Researcher: The target is a eukaryotic peptidyl-prolyl cis-trans isomerase: MSEVRASHLLVKHQGSRRPASWRDPEGAVITKRSKAAALDELEAYREQIESGAVTFADLAAKVSDCSSAKHGGDLGFFGPGKMQKAFEDGAFALQVGEMSGVIDSDSGVHIILRTA

The starting nanobody, numbered sequentially along its chain, is: QVQLVESGGALVQPGGSLRLSCAASGRSISNYSMRWYRQAPGKEREWVAYIDNRFGTTLYEDSVKGRFTISRDDARNTVYLQMNSLKPEDTAVYYCAAKRRTPTEKTAYWGQGTQVTVSS

Computed backbone of the complex, before any changes:
């Protein structure tokens, strides 16, 4: 209960708190992406991972709108109170090796993989 | 294959409520994420609400959050959209959609839609 280790894949959209990322530093794409389009992208990514076509880490490195992409989406170990509540709740509900459904936060929409 | 039929669309006054139903047949919806979309005349179809099949997670488009509630009753093979505090901008044809994420099934199924009109 004290800590979990998790990775995430983030898709930002026009409603994200910071609608720009390392992939889109001026936000040209993100500011025009609706939340529904971000949801569709995220679910397609989840499908690719679940099918075995790509690993979570490899896909997150390629497409995640979070800087953790440079480490395959890995956020390391964290305990309660360290992340946004929606993200924390999603991560702590997973068993090791389990991937979440869609998590909605101020940053955008995520999928989470619990790694430890 | 899944067939979806929406019902419950009506004319209501601003501030009113409606409950839409989406009855599924052919297969159980227990393996599908379910969504509501809407399309106003002359506009593109927009996503409204989502409910996952595994985790029970619900998500909403910002303009309906707090007013609309998606739910599912897998035993009745039905999805609902409870719409409260309706506004004229909610006027649209509402569509139910079922989506499954497996290697062997990647299609989305759509209903024919039900009309909701919010007008004084």
């Amino acid at each position: 209960m004290s800590e979990v280790r998790a990775s995430h894949l983030l898709v930002k959209h026009q409603g994200s708190r910071r609608p720009a990322s390392w992939r889109d530093p001026e936000g040209a794409v993100i500011t025009k992406r609706s939340k529904a389009a971000a949801l569709d992208e995220l679910e397609a990514y989840r499908e690719q991972i679940e099918s075995g076509a790509v690993t979570f880490a490899d896909l997150a490195a390629k497409v995640s709108d979070c800087s953790s992409a440079k480490h395959g989406g890995d956020l390391g170990f964290f305990g309660p109170g360290k992340m946004q509540k929606a993200f924390e709740d999603g991560a702590f509900a997973l068993q090791v090796g389990e991937m979440s459904g869609v998590i909605d936060s101020d940053s955008g929409v995520h999928i989470i993989l619990r790694t430890a | 294959q899944v067939q979806l039929v929406e019902s419950g669309g009506a004319l209501v006054q601003p501030g009113g409520s409606l409950r839409l139903s989406c009855a599924a047949s052919g297969r159980s919806i227990s393996n599908y994420s379910m969504r509501w979309y809407r399309q106003a005349p002359g506009k593109e179809r927009e996503w409204v609400a989502y409910i996952d099949n595994r985790f029970g997670t619900t998500l909403y488009e910002d303009s309906v959050k707090g007013r609309f509630t998606i739910s599912r009753d897998d035993a009745r093979n039905t999805v609902y959209l409870q719409m409260n505090s309706l506004k004229p901008e909610d006027t649209a044809v509402y569509y139910c959609a079922a989506k499954r994420r497996t290697p062997t099934e990647k299609t989305a199924y759509w209903g024919q839609g039900t009309q909701v009109t919010v007008s004084s």

Every structure and every effect on binding here is a computational prediction, not a measurement.

Briefly, what does T57M/L59R do to binding?

Modeller: It is predicted to impair it severely, so the start remains the running best. In CDR2, T57 grazes target V102, while L59 rests against target V102 and D104. The mutant cannot be placed reliably, so its contacts are unknown and neither mutation can be blamed alone.

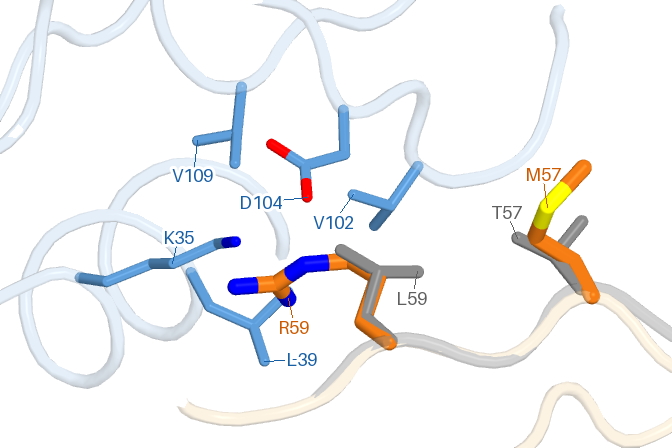
T57M/L59R laid onto the earlier pose near target L39, V102 and D104, with old side chains gray, new ones orange and target residues blue. These views use one predicted model apiece and draw its polar contacts as dashes; the discussion ignores those that don't recur across predictions.

Researcher: Would R35I disrupt binding?

Modeller: Yes, predicted binding is badly disrupted, and R35 stays. This CDR1 arginine forms salt bridges with D40 and E43 on a target helix. With isoleucine, no dependable pose emerges. A branched hydrocarbon probably makes a poor neighbour for those acidic side chains.

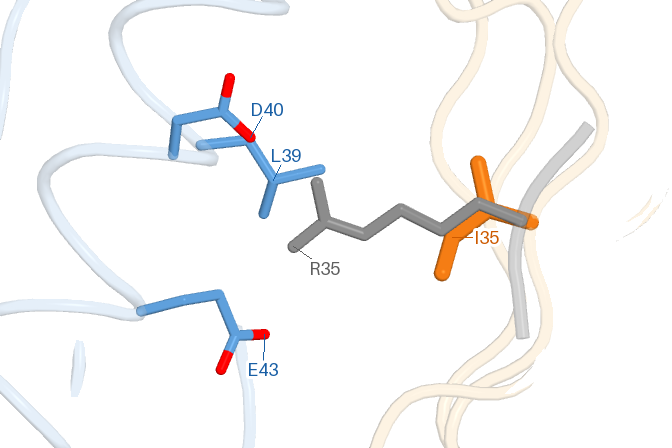
R35I beside target L39, D40 and E43.

Researcher: How would you sort T57S: stronger binder, weaker binder or no change?

Modeller: A much stronger predicted binder, and the new running best. Threonine only brushes target V102, and serine lightly touches target G101 and V102. Elsewhere, the backbone of framework Y60 gains a hydrogen bond to target K35. Removing threonine's branching methyl may let CDR2 settle better, though the local contacts hardly explain so large an effect.

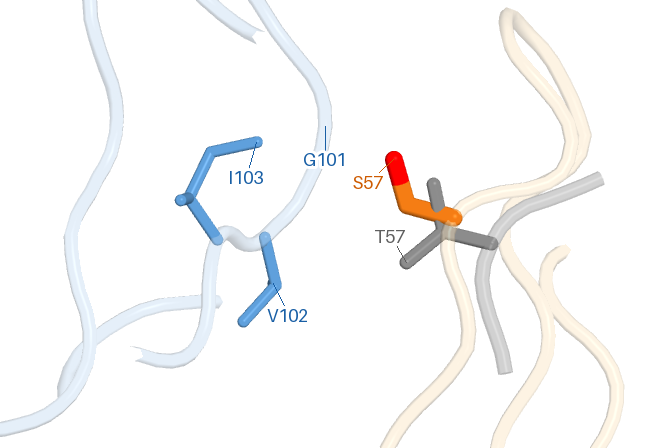
T57S beside target G101, V102 and I103.

Researcher: What does K99V/R101F do to the interaction?

Modeller: It tightens the modelled interaction, and both CDR3 mutations carry forward. R101 pairs with target E50 but sits near the like charge of target R46. F101 instead lies along the target helix against D40, E43, A44 and E47, and binder K106 gains a salt bridge to D40. Position 99 makes no lasting contact either way. The ring's packing is a plausible cause, but the mutations are not separated.

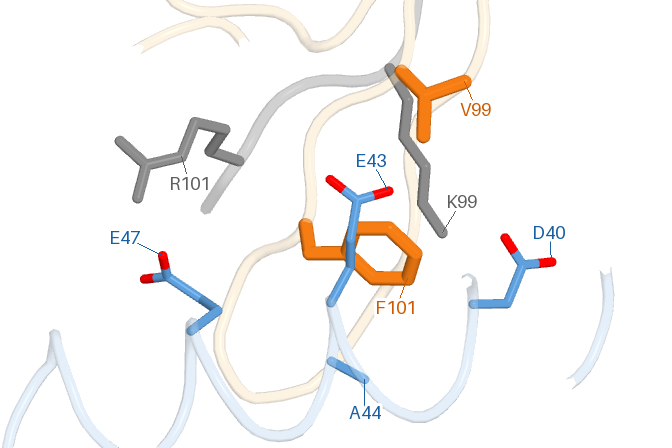
K99V/R101F, with the old binder laid onto the new pose, near target D40, E43, A44 and E47.

Researcher: Would R35K/S57R be a gain or a loss?

Modeller: A large predicted loss, so neither is kept. In the running best, R35 bridges to target D40 and E43, and S57 sits against target G101. The mutant has no trustworthy pose. Keeping a positive charge at binder position 35 does not save this pair, though either mutation could be responsible.

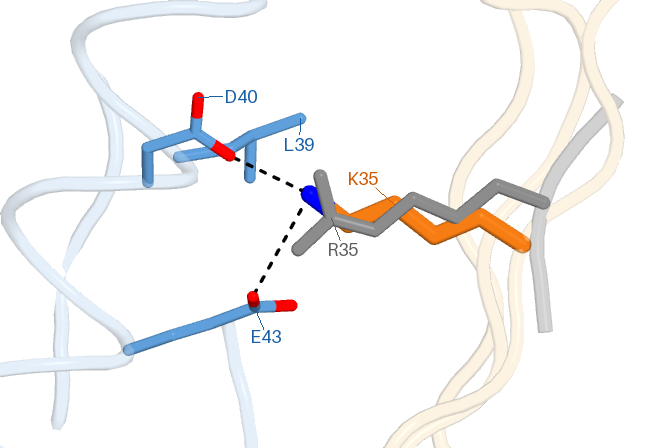
The binder's R35K beside target L39, D40 and E43.

Researcher: Gain, loss or no change from F55K/S57Y?

Modeller: A predicted gain, making this the running best. F55 lies against target R46, S100 and G101, whereas K55 forms a salt bridge with target E98. Y57 extends serine's contact with target G101 to S100 and I103, and binder R54 now leans on target R46. The pair seems to keep an aromatic ring over the target loop while adding a charge pair.

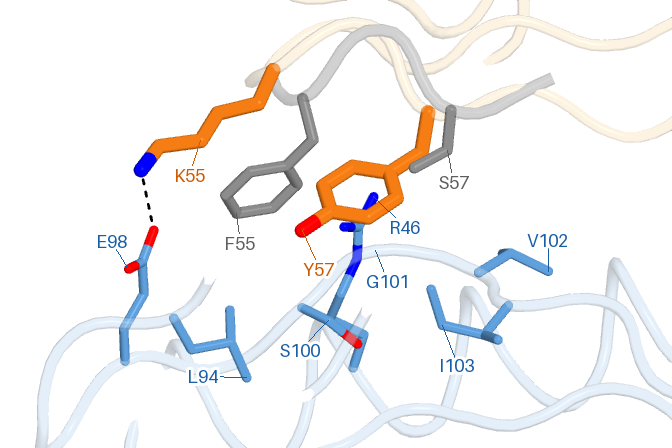
F55K/S57Y among target R46, E98, S100, G101 and I103.

Researcher: In brief, how does R35H/T102I affect binding?

Modeller: It has no clear predicted effect, and the running best stands. H35 gives up arginine's salt bridge to target D40 and only skims target L39. In CDR3, I102 loses threonine's faint contact with target E47. Meanwhile, binder R54, Y57 and T104 gain contacts with target E43, V102 and Q48, respectively. These may compensate, and the bridge from position 35 appears dispensable in this setting.

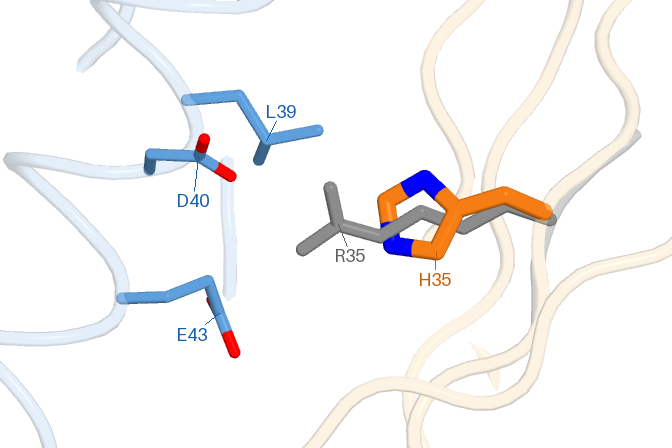
R35H beside target L39, D40 and E43.

Researcher: Would Y57S/K106P disrupt binding?

Modeller: Yes, binding is predicted to suffer, and the pair is dropped. S57 trades tyrosine's packing against target S100, G101 and I103 for a hydrogen bond to the target's V102 backbone. P106 loses lysine's salt bridge to target D40. Other contacts shift both ways: binder D52 gains a bond to that same backbone, for example, while L59 leaves target K35 and L39.

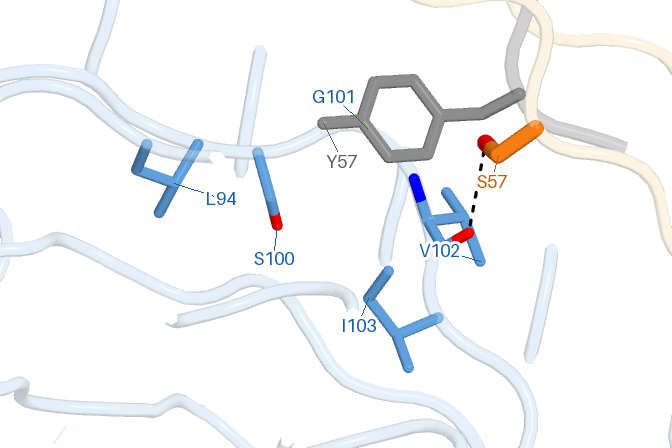
The Y57S mutation of this pair near target S100, G101, V102 and I103.

Researcher: Is Y57S alone a stronger binder, a weaker one or unchanged?

Modeller: A weaker predicted binder, so Y57 stays. Serine still meets target G101 and bonds to the V102 backbone, but no longer covers S100 or I103. With K55 present, this isolates an advantage for tyrosine, whose broad surface probably outweighs serine's hydrogen bond.

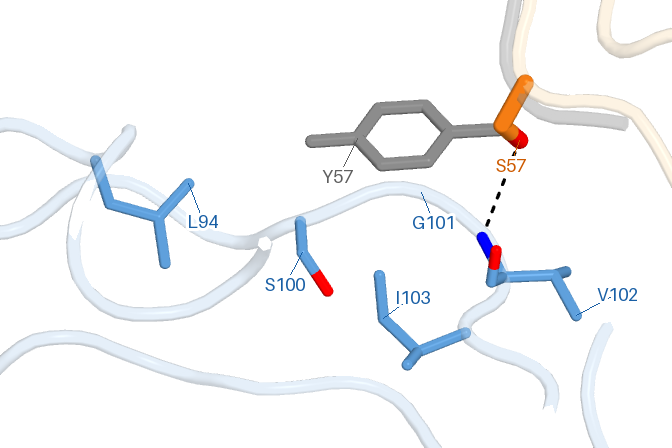
Y57S alone near target S100, G101, V102 and I103.

Researcher: Say what R54N/K55Y does to the interaction.

Modeller: It loosens the computed interaction and is not kept. R54 forms salt bridges with target E47 and E50 and lies against target R46 despite their like charges. N54 has no persistent contact. Y55 rests on R46 in place of lysine's bridge to target E98. Removing both positive charges likely leaves CDR2 less suited to these glutamates.

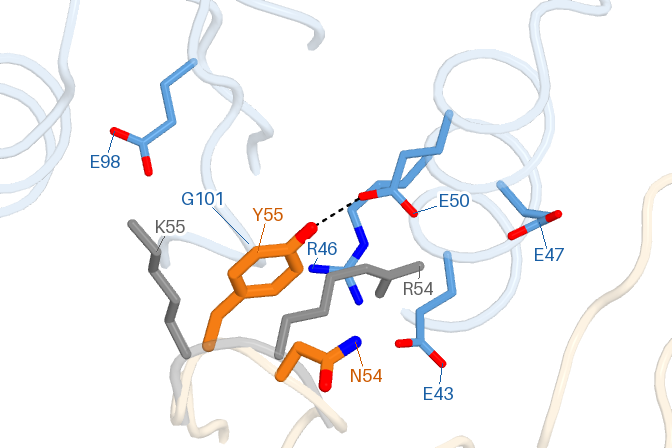
R54N/K55Y near target R46, E47, E50 and E98.

Researcher: Would R54H/Y57Q be a gain or a loss?

Modeller: A loss in the prediction, leaving the running best unchanged. H54 touches and hydrogen-bonds to target R46 but lacks the bridges to E47 and E50. Q57 only grazes target G101, V102 and I103, along the stretch where tyrosine packs. Binder L59 also loses target K35, L39 and V109, so the cost may be spread across CDR2.

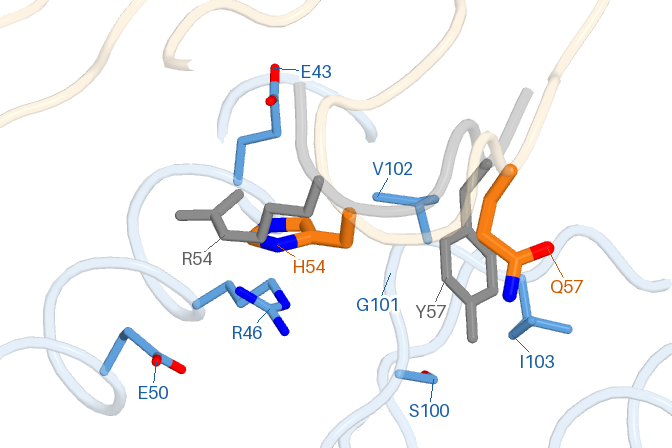
R54H/Y57Q near target R46, E50, G101, V102 and I103.

Researcher: Gain, loss or no change from K55Y by itself?

Modeller: A predicted loss, so K55 stays. Its salt bridge to target E98 gives way to glancing contacts with target R46, E50, M99 and G101. Binder R54 also moves off R46, losing both packing and a like-charge encounter. A loosely seated ring seems a poor exchange for the charge pair.

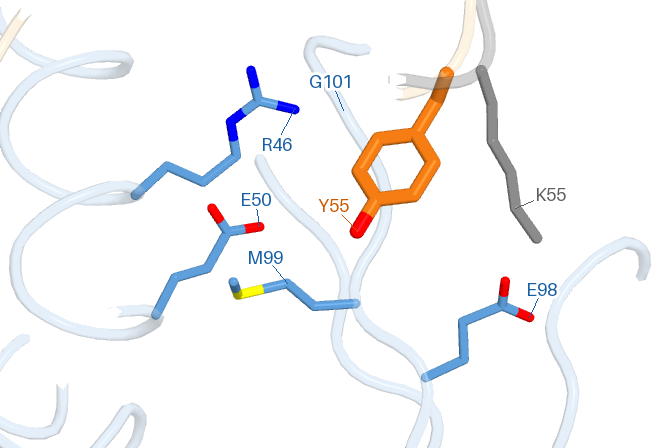
K55Y among target R46, E50, E98, M99 and G101.

Researcher: Briefly, what about Y57F/F101L and binding?

Modeller: The pair impairs predicted binding and is set aside. F57 keeps tyrosine's packing partners and adds target G90 and L94. L101 holds target D40 and E43 but loses A44 and E47, and binder R54 loses its E47 bridge. New hydrogen bonds from binder Y50 and D52 to the target backbone do not make up the difference. Reduced helix coverage or the missing hydroxyl could be responsible.

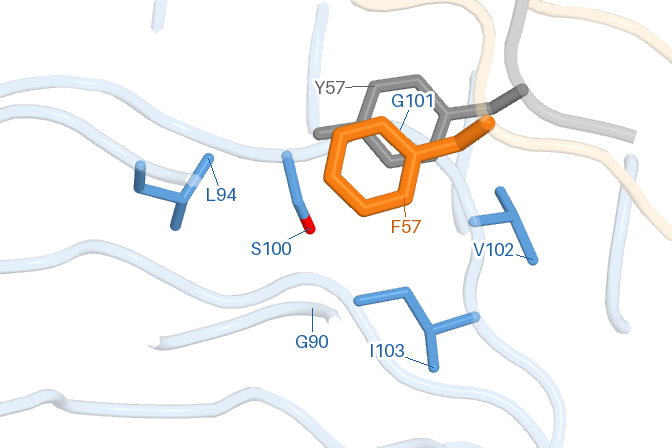
Y57F near target G90, L94, S100, G101 and I103.

Researcher: Would P103N disrupt binding?

Modeller: No, modelled binding looks undisturbed, and the running best keeps P103. This CDR3 proline lightly touches target E47, Q48 and S51. N103 makes a backbone hydrogen bond to E47, while binder R54 loses its bridge to the same glutamate. The changes may roughly cancel.

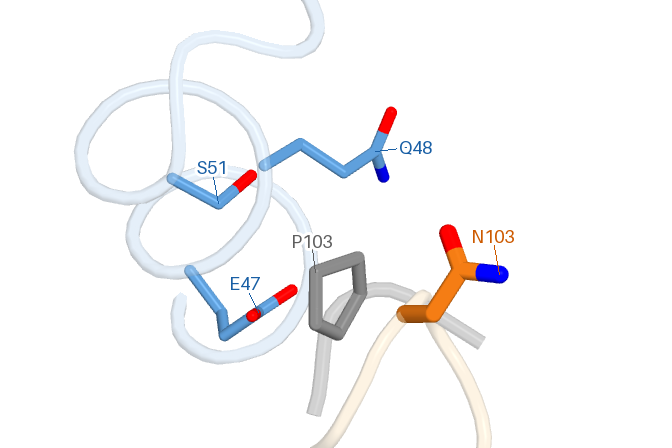
P103N beside target E47, Q48 and S51.

Researcher: Where does Y50P/L59V belong: stronger, weaker or no change?

Modeller: Far weaker, by prediction, and neither carries forward. In CDR2, Y50 nestles against target L39, E43 and V102 and hydrogen-bonds to E43. Proline keeps none of this. The shorter V59 retains target L39, V102 and D104 but misses K35 and V109. Framework links from Y60 to target K35 and K65 to target D104 also vanish. The pair probably hollows out the central packing, and proline may also distort the backbone.

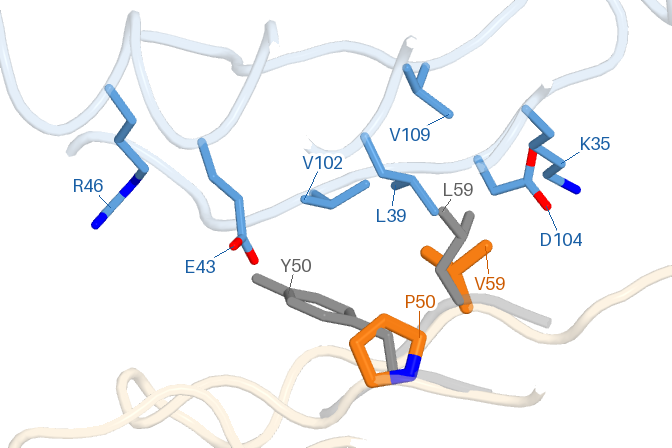
Y50P/L59V near target K35, L39, E43, V102, D104 and V109.

Researcher: What does D52Y/Y57S do to the interaction?

Modeller: It greatly loosens the predicted interaction, so the running best holds. D52 in CDR2 forms a salt bridge with target R46. Y52 hydrogen-bonds to R46 and lies against it and target G101, while binder R54 loses its R46 packing and E47 bridge. S57 again gives up target S100 and I103. The drop exceeds that of Y57S alone, suggesting that a small acid suits position 52 better than a bulky ring.

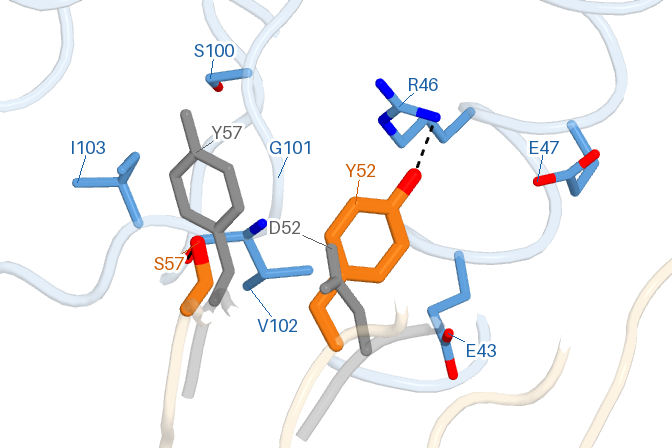
D52Y/Y57S near target R46, E47, S100, G101 and I103.

Researcher: Would Y50F/K106Y be a gain or a loss?

Modeller: A computed loss, and both are left out. F50 preserves the packing against target L39, E43 and V102 but has no hydroxyl to bond with E43. Y106 loses lysine's bridge to target D40 and finds no stable partner, and binder R54 loses target E47. The missing polar links probably matter, though their shares cannot be separated.

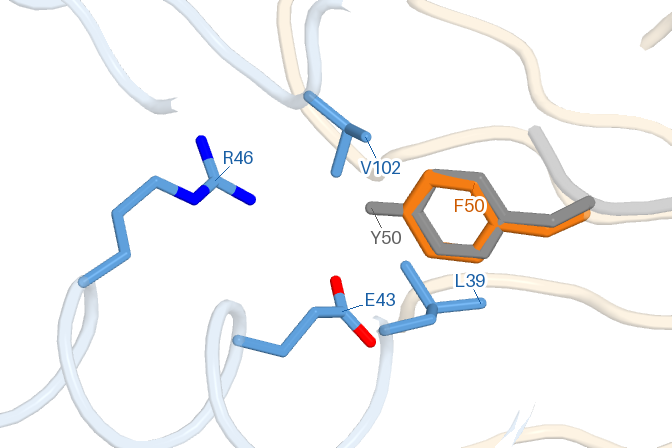
Y50F beside target L39, E43, R46 and V102.

Researcher: Gain, loss or no change from Y57W?

Modeller: A predicted loss, so tyrosine stays. Tryptophan keeps target S100, G101 and I103 and also reaches G90 and L94. Binder R35 and K55 add packing against target L39 and E98, respectively. These contacts do not explain the result.

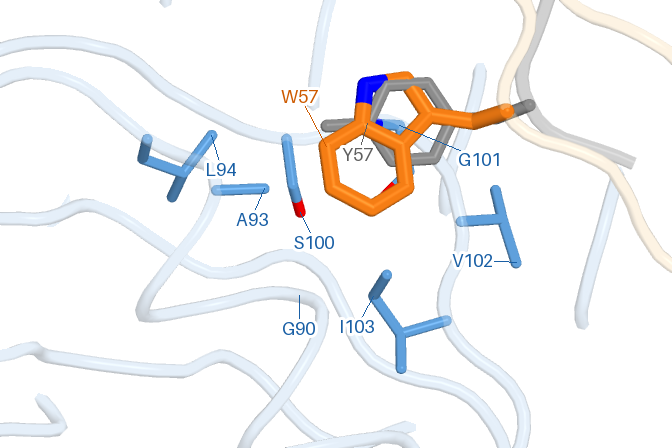
Y57W near target G90, L94, S100, G101 and I103.

Researcher: Which design is best overall?

Modeller: The one carrying F55K/T57Y/K99V/R101F, which has a confidently modelled interface and is predicted to bind far better than the start: QVQLVESGGALVQPGGSLRLSCAASGRSISNYSMRWYRQAPGKEREWVAYIDNRKGYTLYEDSVKGRFTISRDDARNTVYLQMNSLKPEDTAVYYCAAVRFTPTEKTAYWGQGTQVTVSS

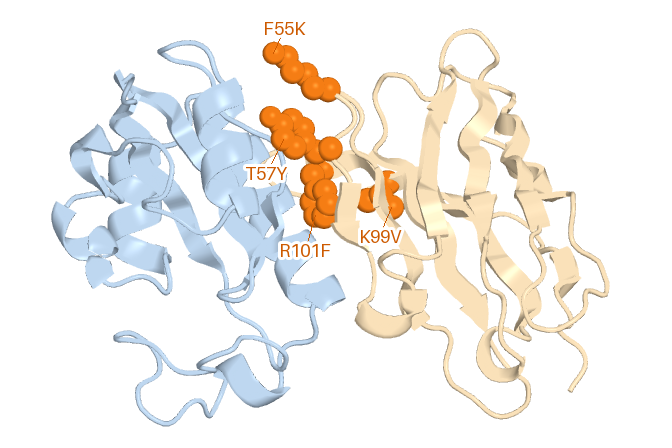
The whole final complex, with the target pale blue, the binder pale orange and the side chains of F55K/T57Y/K99V/R101F as orange spheres.

Researcher: What does this target want from a binder?

Modeller: The predictions favor aromatic and aliphatic packing surrounded by matched charges. Binder W47, Y50 and L59 cover the patch around target L39, with Y50 also bonding to E43. Y57 covers target S100, G101 and I103, and F101 lies along the helix from target D40 to E47.

Around these, they favor positive side chains facing the target's acids: R35 and K106 at D40, R54 at E47 and E50, K55 at E98, and K65 at D104. Binder D52 and D62 answer target R46 and K35. Single mutations support R35, K55 and Y57 most directly, although histidine at 35 is tolerated alongside T102I. The other preferences rest on paired mutations or contacts alone.

The predictions disfavor isoleucine at 35, tyrosine at 55, and threonine, serine or tryptophan in place of tyrosine at 57. Paired mutations also caution against proline at 50, a bulky ring at 52, and removing the charges at 54 and 106. At these positions, a side chain's shape and polarity appear to count for more than how much of the target it touches.